A lone tryptophan was the only aromatic residue in the binding site on the target, the protein component of bacterial ribonuclease P. It lay on a strand among aliphatic side chains, with several arginines nearby. Everything said here about structure and binding was computed, not measured.

Target sequence: MRFRPEQHLRRQDEIRVVRTEGRRFDARSFTAWWRPIPADPVTPRSLPRACVIASTAAVGNAVHRNRAKRRLRELFRAHQKQLPAQCDYLLIARAAMTQRPFPELEKNFLAACTQISAAVAKLPHG

Starting binder, a 78-residue minibinder: NEEERKRRLFEEIEREVKETVIENYPEYSKEKIEEVYEEMLNDEELARKFIEEDLYDGPITAFIILEDLVLAELEENQ

Co-folded model of the target and the binder:
Amino acid sequence: MRFRPEQHLRRQDEIRVVRTEGRRFDARSFTAWWRPIPADPVTPRSLPRACVIASTAAVGNAVHRNRAKRRLRELFRAHQKQLPAQCDYLLIARAAMTQRPFPELEKNFLAACTQISAAVAKLPHG
Amino acid sequence: NEEERKRRLFEEIEREVKETVIENYPEYSKEKIEEVYEEMLNDEELARKFIEEDLYDGPITAFIILEDLVLAELEENQ
């Protein structure tokens, strides 16, 4: 399954809305912000959207920043069906994203999927 | 000059992040938040990397990056 161009959050105003109106989950190797999207019967959502963020300040240098982004994007790509499709996400890499083995990062990501899904199931209207 | 502009932008984002964390995370004392903030900002290499690299991601993304650095440090010091 791909992380398609239409799934990328790129606009600063859209990123700001997720940060200001969303909820935060500490997944240890990354932070997830998530925000439910109002239903649109004309253009219903079938795929989640995400912005993957990494910084040289958090991970040390540009090589580590690019690695952190790549690893976090791969986790999103591989496991996105376990995330609610009716949400926008900010996924912020921490230093562990470049330092820890991929199976540990995958465990963190799957735990986030479980917790976010449970939280969405408790929301009104659904 | 460009370097001075980036420094001013960093200082504005820094101030805004600190105020946001104090207001939105009452589980941490203001004293603890300020301690972490000063420790982080006294790391000149971290500050230089942020100004030179991470500001280019846009002002909202830069805010989010700095905020997460502070929160990560607070969570590790628990």

The binder's fourth helix crossed target I53 and I92 and presented acidic side chains to target R19, R24 and R94. Its third helix met the target stretch from S55 to A57. Every substitution below was made in the binder, and each design was compared with its parent, the best design up to that point.

## Design 1: positions 67 and 68

The E67I and D68E variant was predicted to be a much weaker binder than the parent. In the parent's fourth helix, E67 formed a salt bridge with target R19, while D68 hydrogen-bonded to target T31 and paired with target R94. Isoleucine removed one charge, and the longer glutamate may have misplaced the other. The variant could not be placed reliably on the target, so its contacts were unknown.

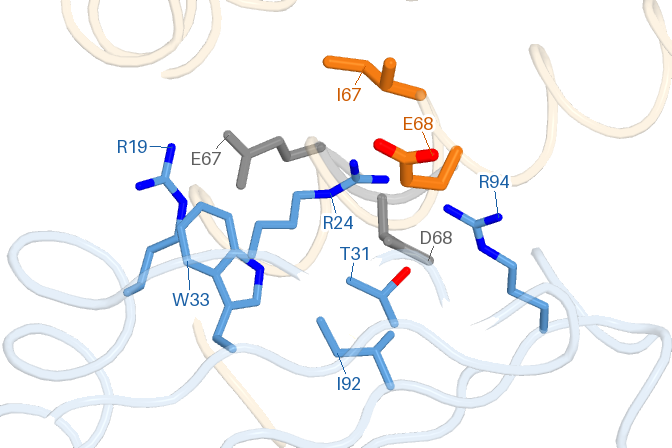
E67I and D68E overlaid on the parent's pose near target R19, T31 and R94, with old side chains gray, new ones orange and target residues blue. The close-ups each come from a single predicted structure, whose polar contacts are dashed; a bond that most other predictions lack is treated as absent in the text.

## Design 2: positions 64 and 67

Once I64L and E67L were introduced, the modelled binder held the target far more loosely. I64 had rested against target R19 and I92. Again no reliable pose emerged. Losing the acid at 67 was common to both designs so far, although the reshaped side chain at 64 could also have mattered.

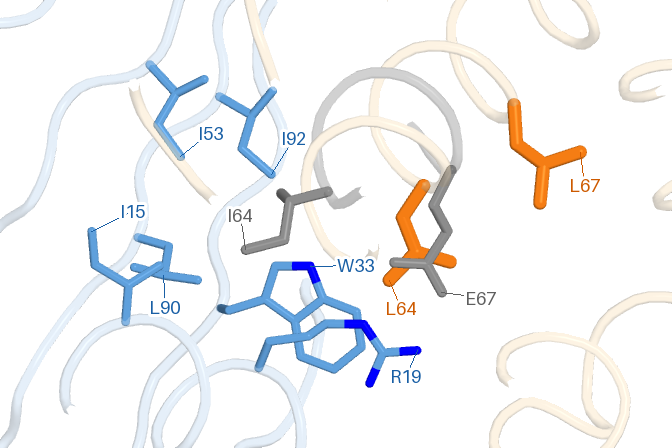
I64L and E67L overlaid on the parent's pose near target R19, I53 and I92.

## Design 3: positions 25, 49, 61 and 72

Incorporating Y25F, K49A, T61I and A72V raised predicted affinity. In the fourth helix, I61 gave up threonine's hydrogen bonds to target Q12 but touched both target I15 and I53, a plausible exchange in a nonpolar patch. Binder F25, in a loop, settled against target R24, which tyrosine had only grazed. A49 lost a hydrogen bond to the target backbone but gained contact with target A57, and V72 stayed against target R94, although binder D68 lost its salt bridge there. No substitution could be credited alone, and all four were carried forward.

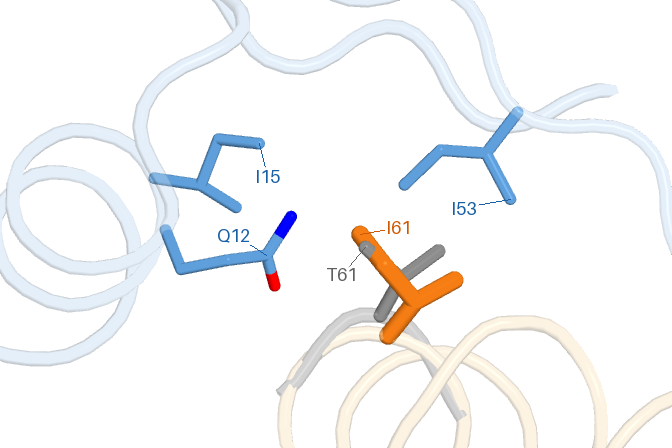
T61I beside target Q12, I15 and I53.

## Design 4: positions 25, 46, 54 and 69

With F25E, L46Y, D54Y and L69Q under evaluation, the result was a far looser predicted binder, with no trustworthy pose. Binder D54, in the third helix, had accepted hydrogen bonds from the backbone of target T56 and A57, a task suited to a short carboxylate and awkward for tyrosine. The design also made two hydrophobic contact residues polar: F25 beside target R24, and L69 beside target A57 and A58.

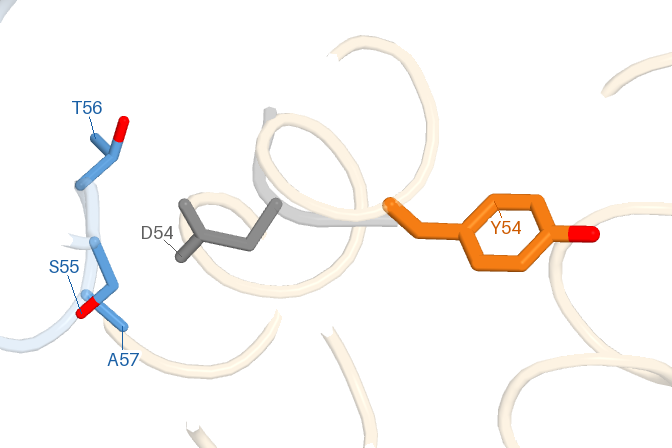
D54Y overlaid on the parent's pose beside target S55, T56 and A57.

## Design 5: positions 40, 51 and 57

The M40I, I51Y and D57Q variant was a stronger predicted binder than its parent. Binder D57, in the third helix, by then scarcely reached target R65, whereas the longer glutamine hydrogen-bonded to the backbone of target A54. Binder L46 also gained contact with target A57. Positions 40 and 51 made no lasting target contact before or after, but could have acted through the fold. This design became the parent.

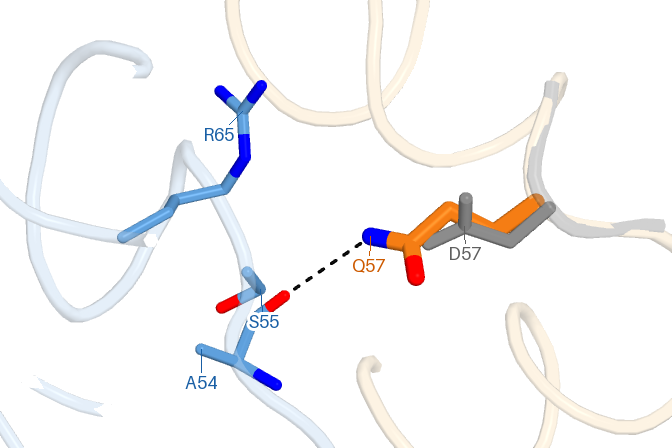
D57Q beside target A54, S55 and R65.

## Design 6: positions 24 and 73

Once N24E and E73R were adopted, the binder was expected to bind more tightly. In the first helix, asparagine had only brushed target R19, while glutamate supplied the length and charge for a salt bridge. Position 73 had no persistent target contact in either form. The new ion pair was the visible explanation, though it was not isolated. Both substitutions were kept.

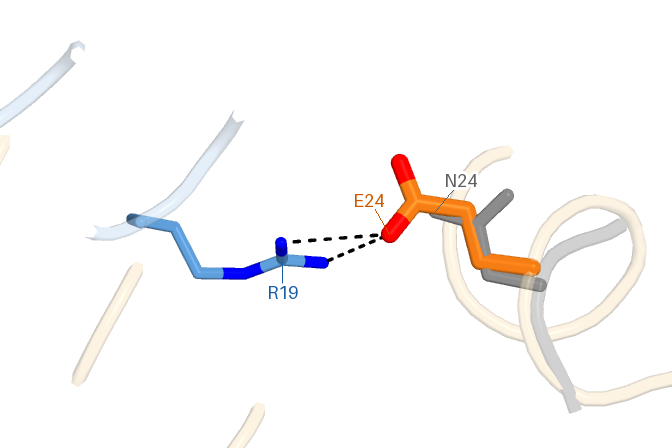
N24E beside target R19.

## Design 7: positions 25, 50, 60 and 72

Incorporating F25H, F50V, I60A and V72K sharply reduced predicted affinity. Histidine lost the contacts of F25 with target R24 and with the site's tryptophan, W33. K72 put a positive charge beside target R94, whose salt bridge to binder E75 disappeared. A60 still touched target Q12 and R16, and position 50 remained marginal, so the lost ring contacts and charge repulsion were likelier causes.

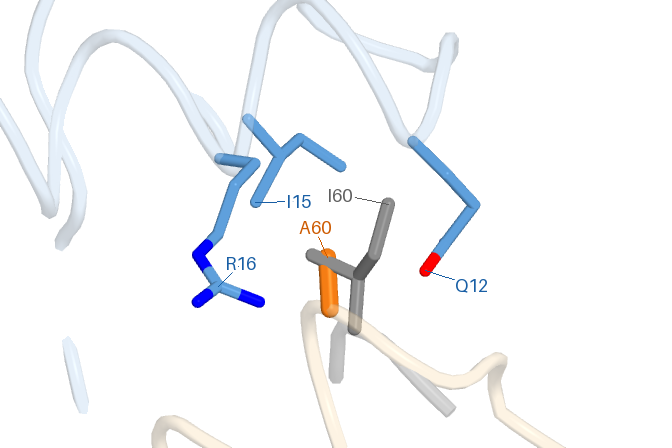
I60A beside target Q12, I15 and R16.

## Design 8: positions 25 and 53

The design carrying F25V and E53L was computed to be a much looser binder. Valine, probably too short, made no lasting contact with target R24 or W33. In the third helix, L53 still touched target T56 but could not keep glutamate's salt bridge to target R65. Binder E75 also lost its pairing with target R94.

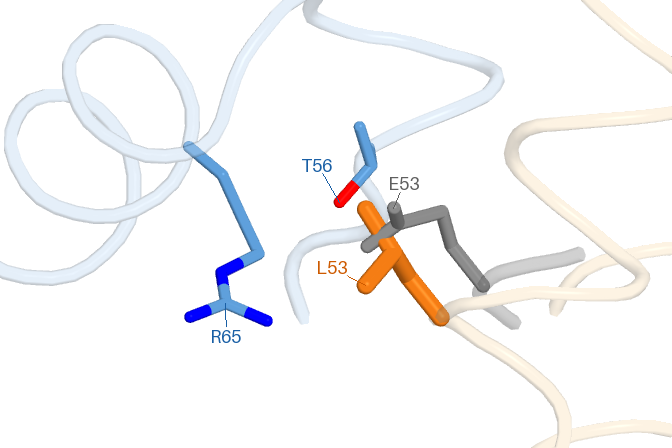
E53L beside target T56 and R65.

## Design 9: positions 57 and 75

The Q57H and E75R variant differed little from the parent in predicted binding. Near the end of the fourth helix, E75 had paired with target R24 and R94 while lying close to the like charge of target D26. Arginine paired with D26 instead, and binder H57 lost the hydrogen bond to target A54. Either the effects offset each other or both were small. The parent was retained.

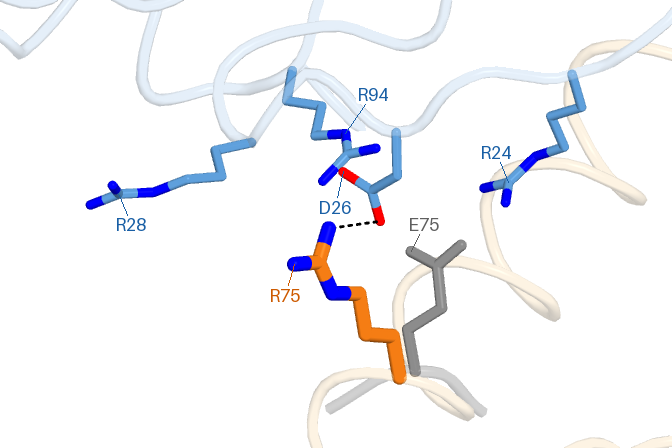
E75R among target R24, D26 and R94.

## Design 10: positions 50, 53, 54 and 75

Once F50Y, E53R, D54E and E75K were in place, the modelled binder bound far more loosely. Binder R53 set a like charge beside target R65, replacing attraction with probable repulsion. E54 kept the hydrogen bonds to the target backbone but lost its side contact with target T56. K75 paired with target D26 instead of the arginines, and Y50 made no steady contact. Binder Q57 also lost its hydrogen bond.

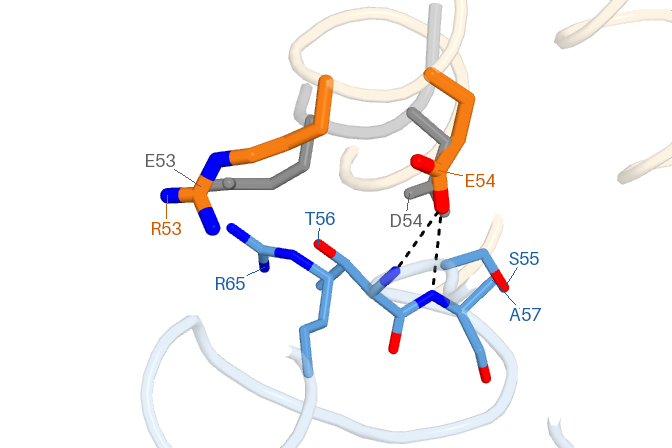
E53R and D54E beside target S55, T56, A57 and R65.

## Design 11: positions 61, 67, 69 and 75

Incorporating I61V, E67Y, L69G and E75K greatly lowered computed affinity. All four lay in the fourth helix. V61 no longer reached target I15, Y67 touched target R19 without a salt bridge, and K75 sat near the like charge of target R24. G69 lost most of leucine's contact with target A57 and A58, and may have loosened the helix. New hydrogen bonds to target Q12 and T56 evidently did not compensate.

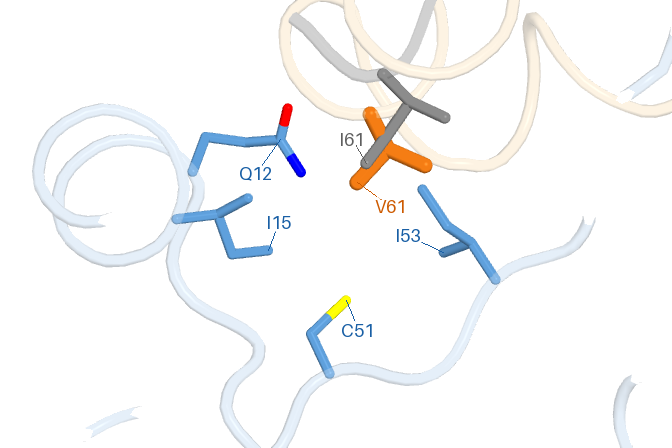
I61V beside target Q12, I15 and I53.

## Design 12: positions 24 and 68

When E24K and D68H were evaluated, the result was a much looser predicted binder. Binder K24 traded the salt bridge with target R19 for a hydrogen bond to the backbone of target T20. H68 preserved contacts with target T31 and I92 but lost the salt bridge that D68 made to target R24 in this parent. Removing two acids from an arginine-rich surface probably explained the drop.

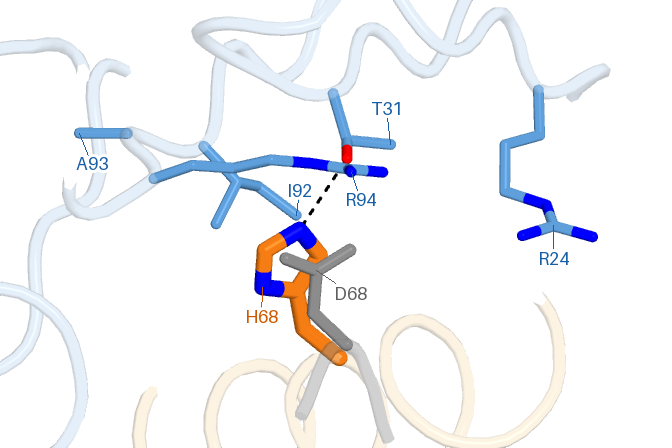
D68H beside target R24, T31 and I92.

## Design 13: positions 60 and 69

The I60T and L69I variant was predicted to bind about as well as the parent, which was retained. At the start of the fourth helix, T60 left target Q12 but touched target I15 and hydrogen-bonded to target R16. I69 kept contact with target A58, though not A57. Position 60 thus seemed to accept a polar group, and position 69 another large aliphatic one.

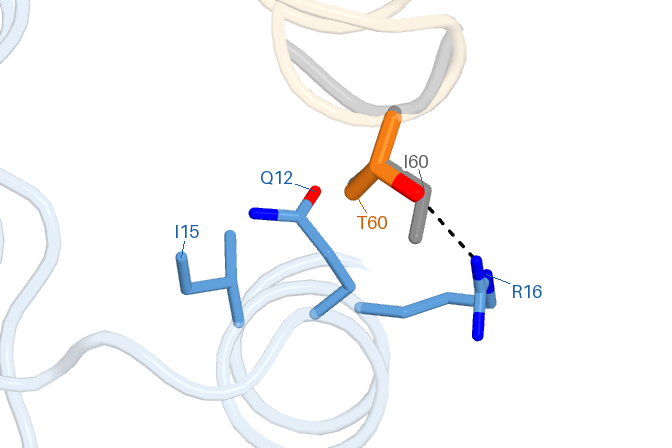
I60T beside target Q12, I15 and R16.

## Design 14: positions 25, 61 and 69

Once F25M, I61A and L69A were introduced, the binder was expected to bind much more loosely. Methionine did not reproduce the ring's contacts with target R24 and W33. A61 lost target I15 and only skimmed target I53, while A69 lost target A57 and A58. Three hydrophobic contacts were eroded together, leaving their individual costs unresolved.

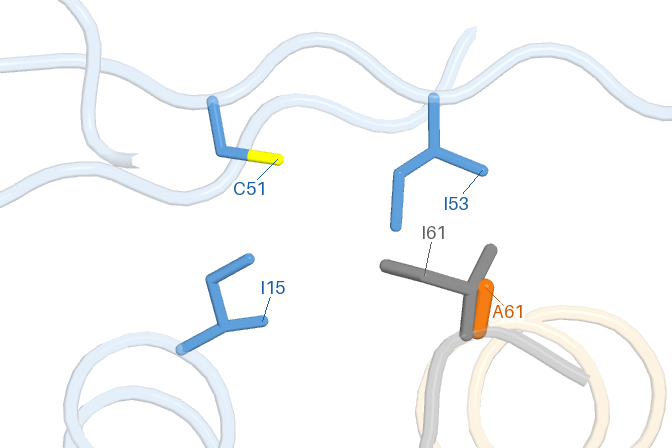
I61A beside target I15, C51 and I53.

## Design 15: positions 24 and 53

Incorporating E24Q and E53Q left predicted affinity essentially unaltered, and the parent stood. Binder Q24 still hydrogen-bonded to target R19, and Q53 touched target T56 without a salt bridge to target R65. Neither charge therefore appeared essential. This suggested that design 8 had suffered more from losing F25 than from losing the charge at 53.

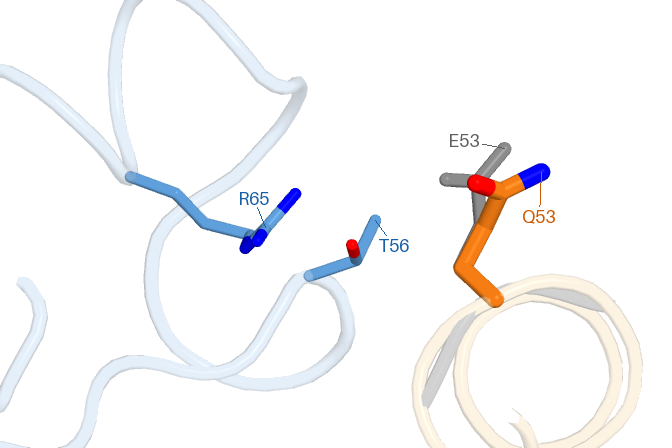
E53Q beside target T56 and R65.

## Design 16: positions 20, 65 and 67

The design with T20V, I65S and E67F was a looser predicted binder than the parent. Binder S65 hardly reached target I53 and S55, which isoleucine had covered. F67 lay against target R19 and W33 but gave up the salt bridge, and binder F25 and D68 lost their contacts with target R24. Position 20 remained peripheral. The added ring apparently could not repay these losses.

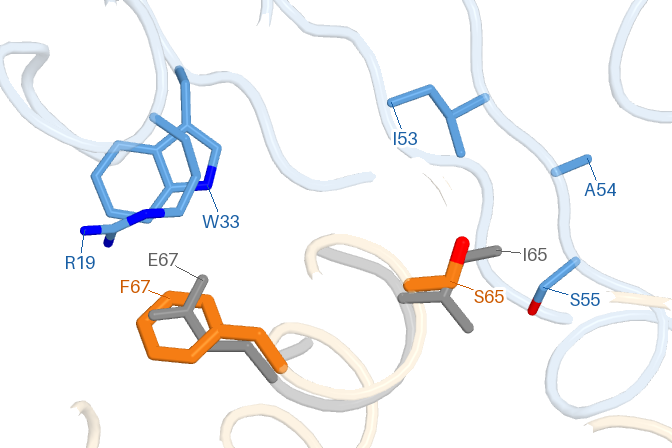
I65S and E67F near target R19, W33, I53 and S55.

## Design 17: positions 24, 46, 49 and 60

The E24Y, L46Y, A49I and I60F variant was computed to be a weaker binder. Binder Y24 lost the link to target R19, and I49 kept the same neighbors as alanine. Y46 added target A58, and F60 added target I15 and R19. Meanwhile, binder L69 lost A58 and binder I61 lost I15, suggesting that the larger rings displaced existing contacts.

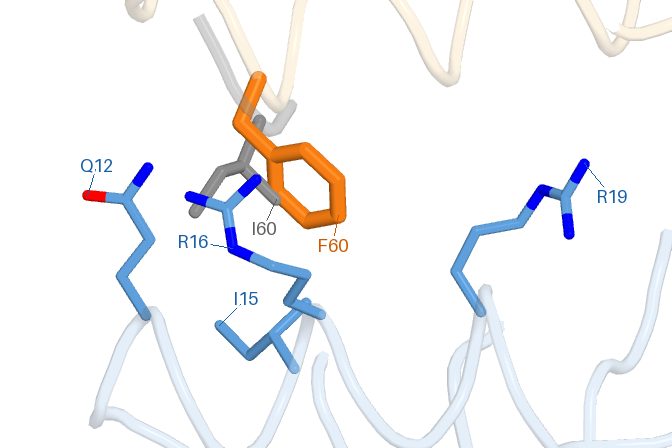
I60F beside target Q12, I15, R16 and R19.

## Design 18: positions 54, 60 and 76

Once D54E, I60A and E76D were introduced, the modelled binder bound more loosely. Binder E54 again kept its hydrogen bonds to the target backbone while losing side contact with target T56. A60 remained against target Q12 and R16, and position 76 stayed off the interface. Binder I64 lost target I53, but other contacts formed at target Q12, so the contacts did not clearly explain the decline.

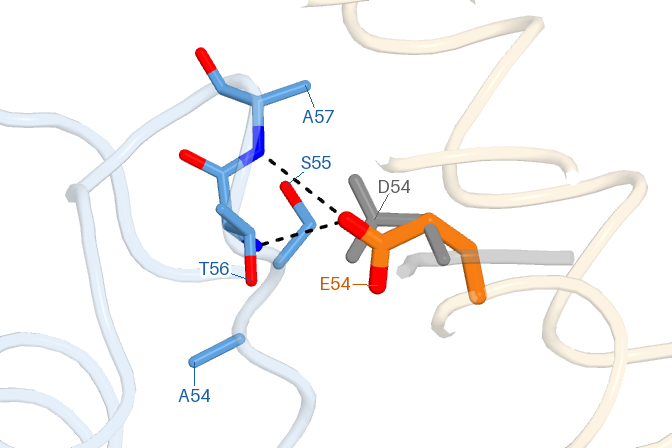
D54E beside target S55, T56 and A57.

## The resulting binder

Design 6 was the best overall, with a confidently modelled interface and far stronger predicted binding than the starting binder. It carried N24E, Y25F, M40I, K49A, I51Y, D57Q, T61I, A72V and E73R.

Final sequence: NEEERKRRLFEEIEREVKETVIEEFPEYSKEKIEEVYEEILNDEELARAFYEEDLYQGPIIAFIILEDLVLVRLEENQ

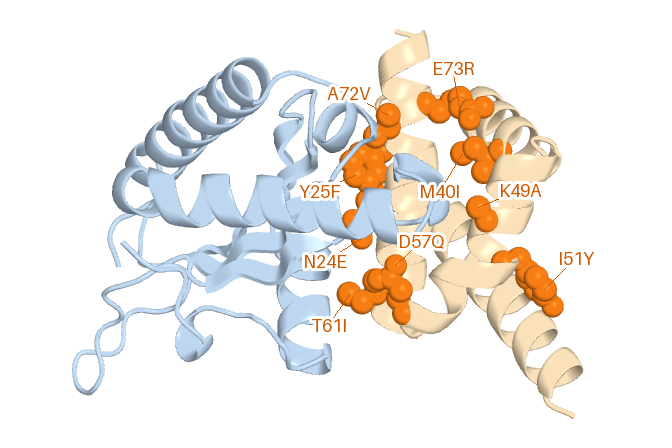
The final complex, with the target pale blue, the binder pale orange and side chains that differ from the start as orange spheres.

Because substitutions always came in groups, the preferences were inferred from recurring patterns. The predictions favored a large aliphatic face on the fourth helix: isoleucines at binder positions 61, 64 and 65 over target I15, I53 and I92, and leucine or isoleucine at 69 against target A58. They also favored phenylalanine at binder position 25, against target R24 and W33.

Around these contacts, the predictions favored binder E67 for target R19, D68 for target R24 and T31, and the short D54 for the target backbone at T56 and A57. Binder positions 24 and 53 accepted glutamate or glutamine, position 60 tolerated threonine, and position 75 tolerated arginine when it paired with target D26.

The predictions disfavored designs that shrank the aliphatic face, replaced F25, removed the acids at 67 or 68, or placed a positive charge beside the target's arginines.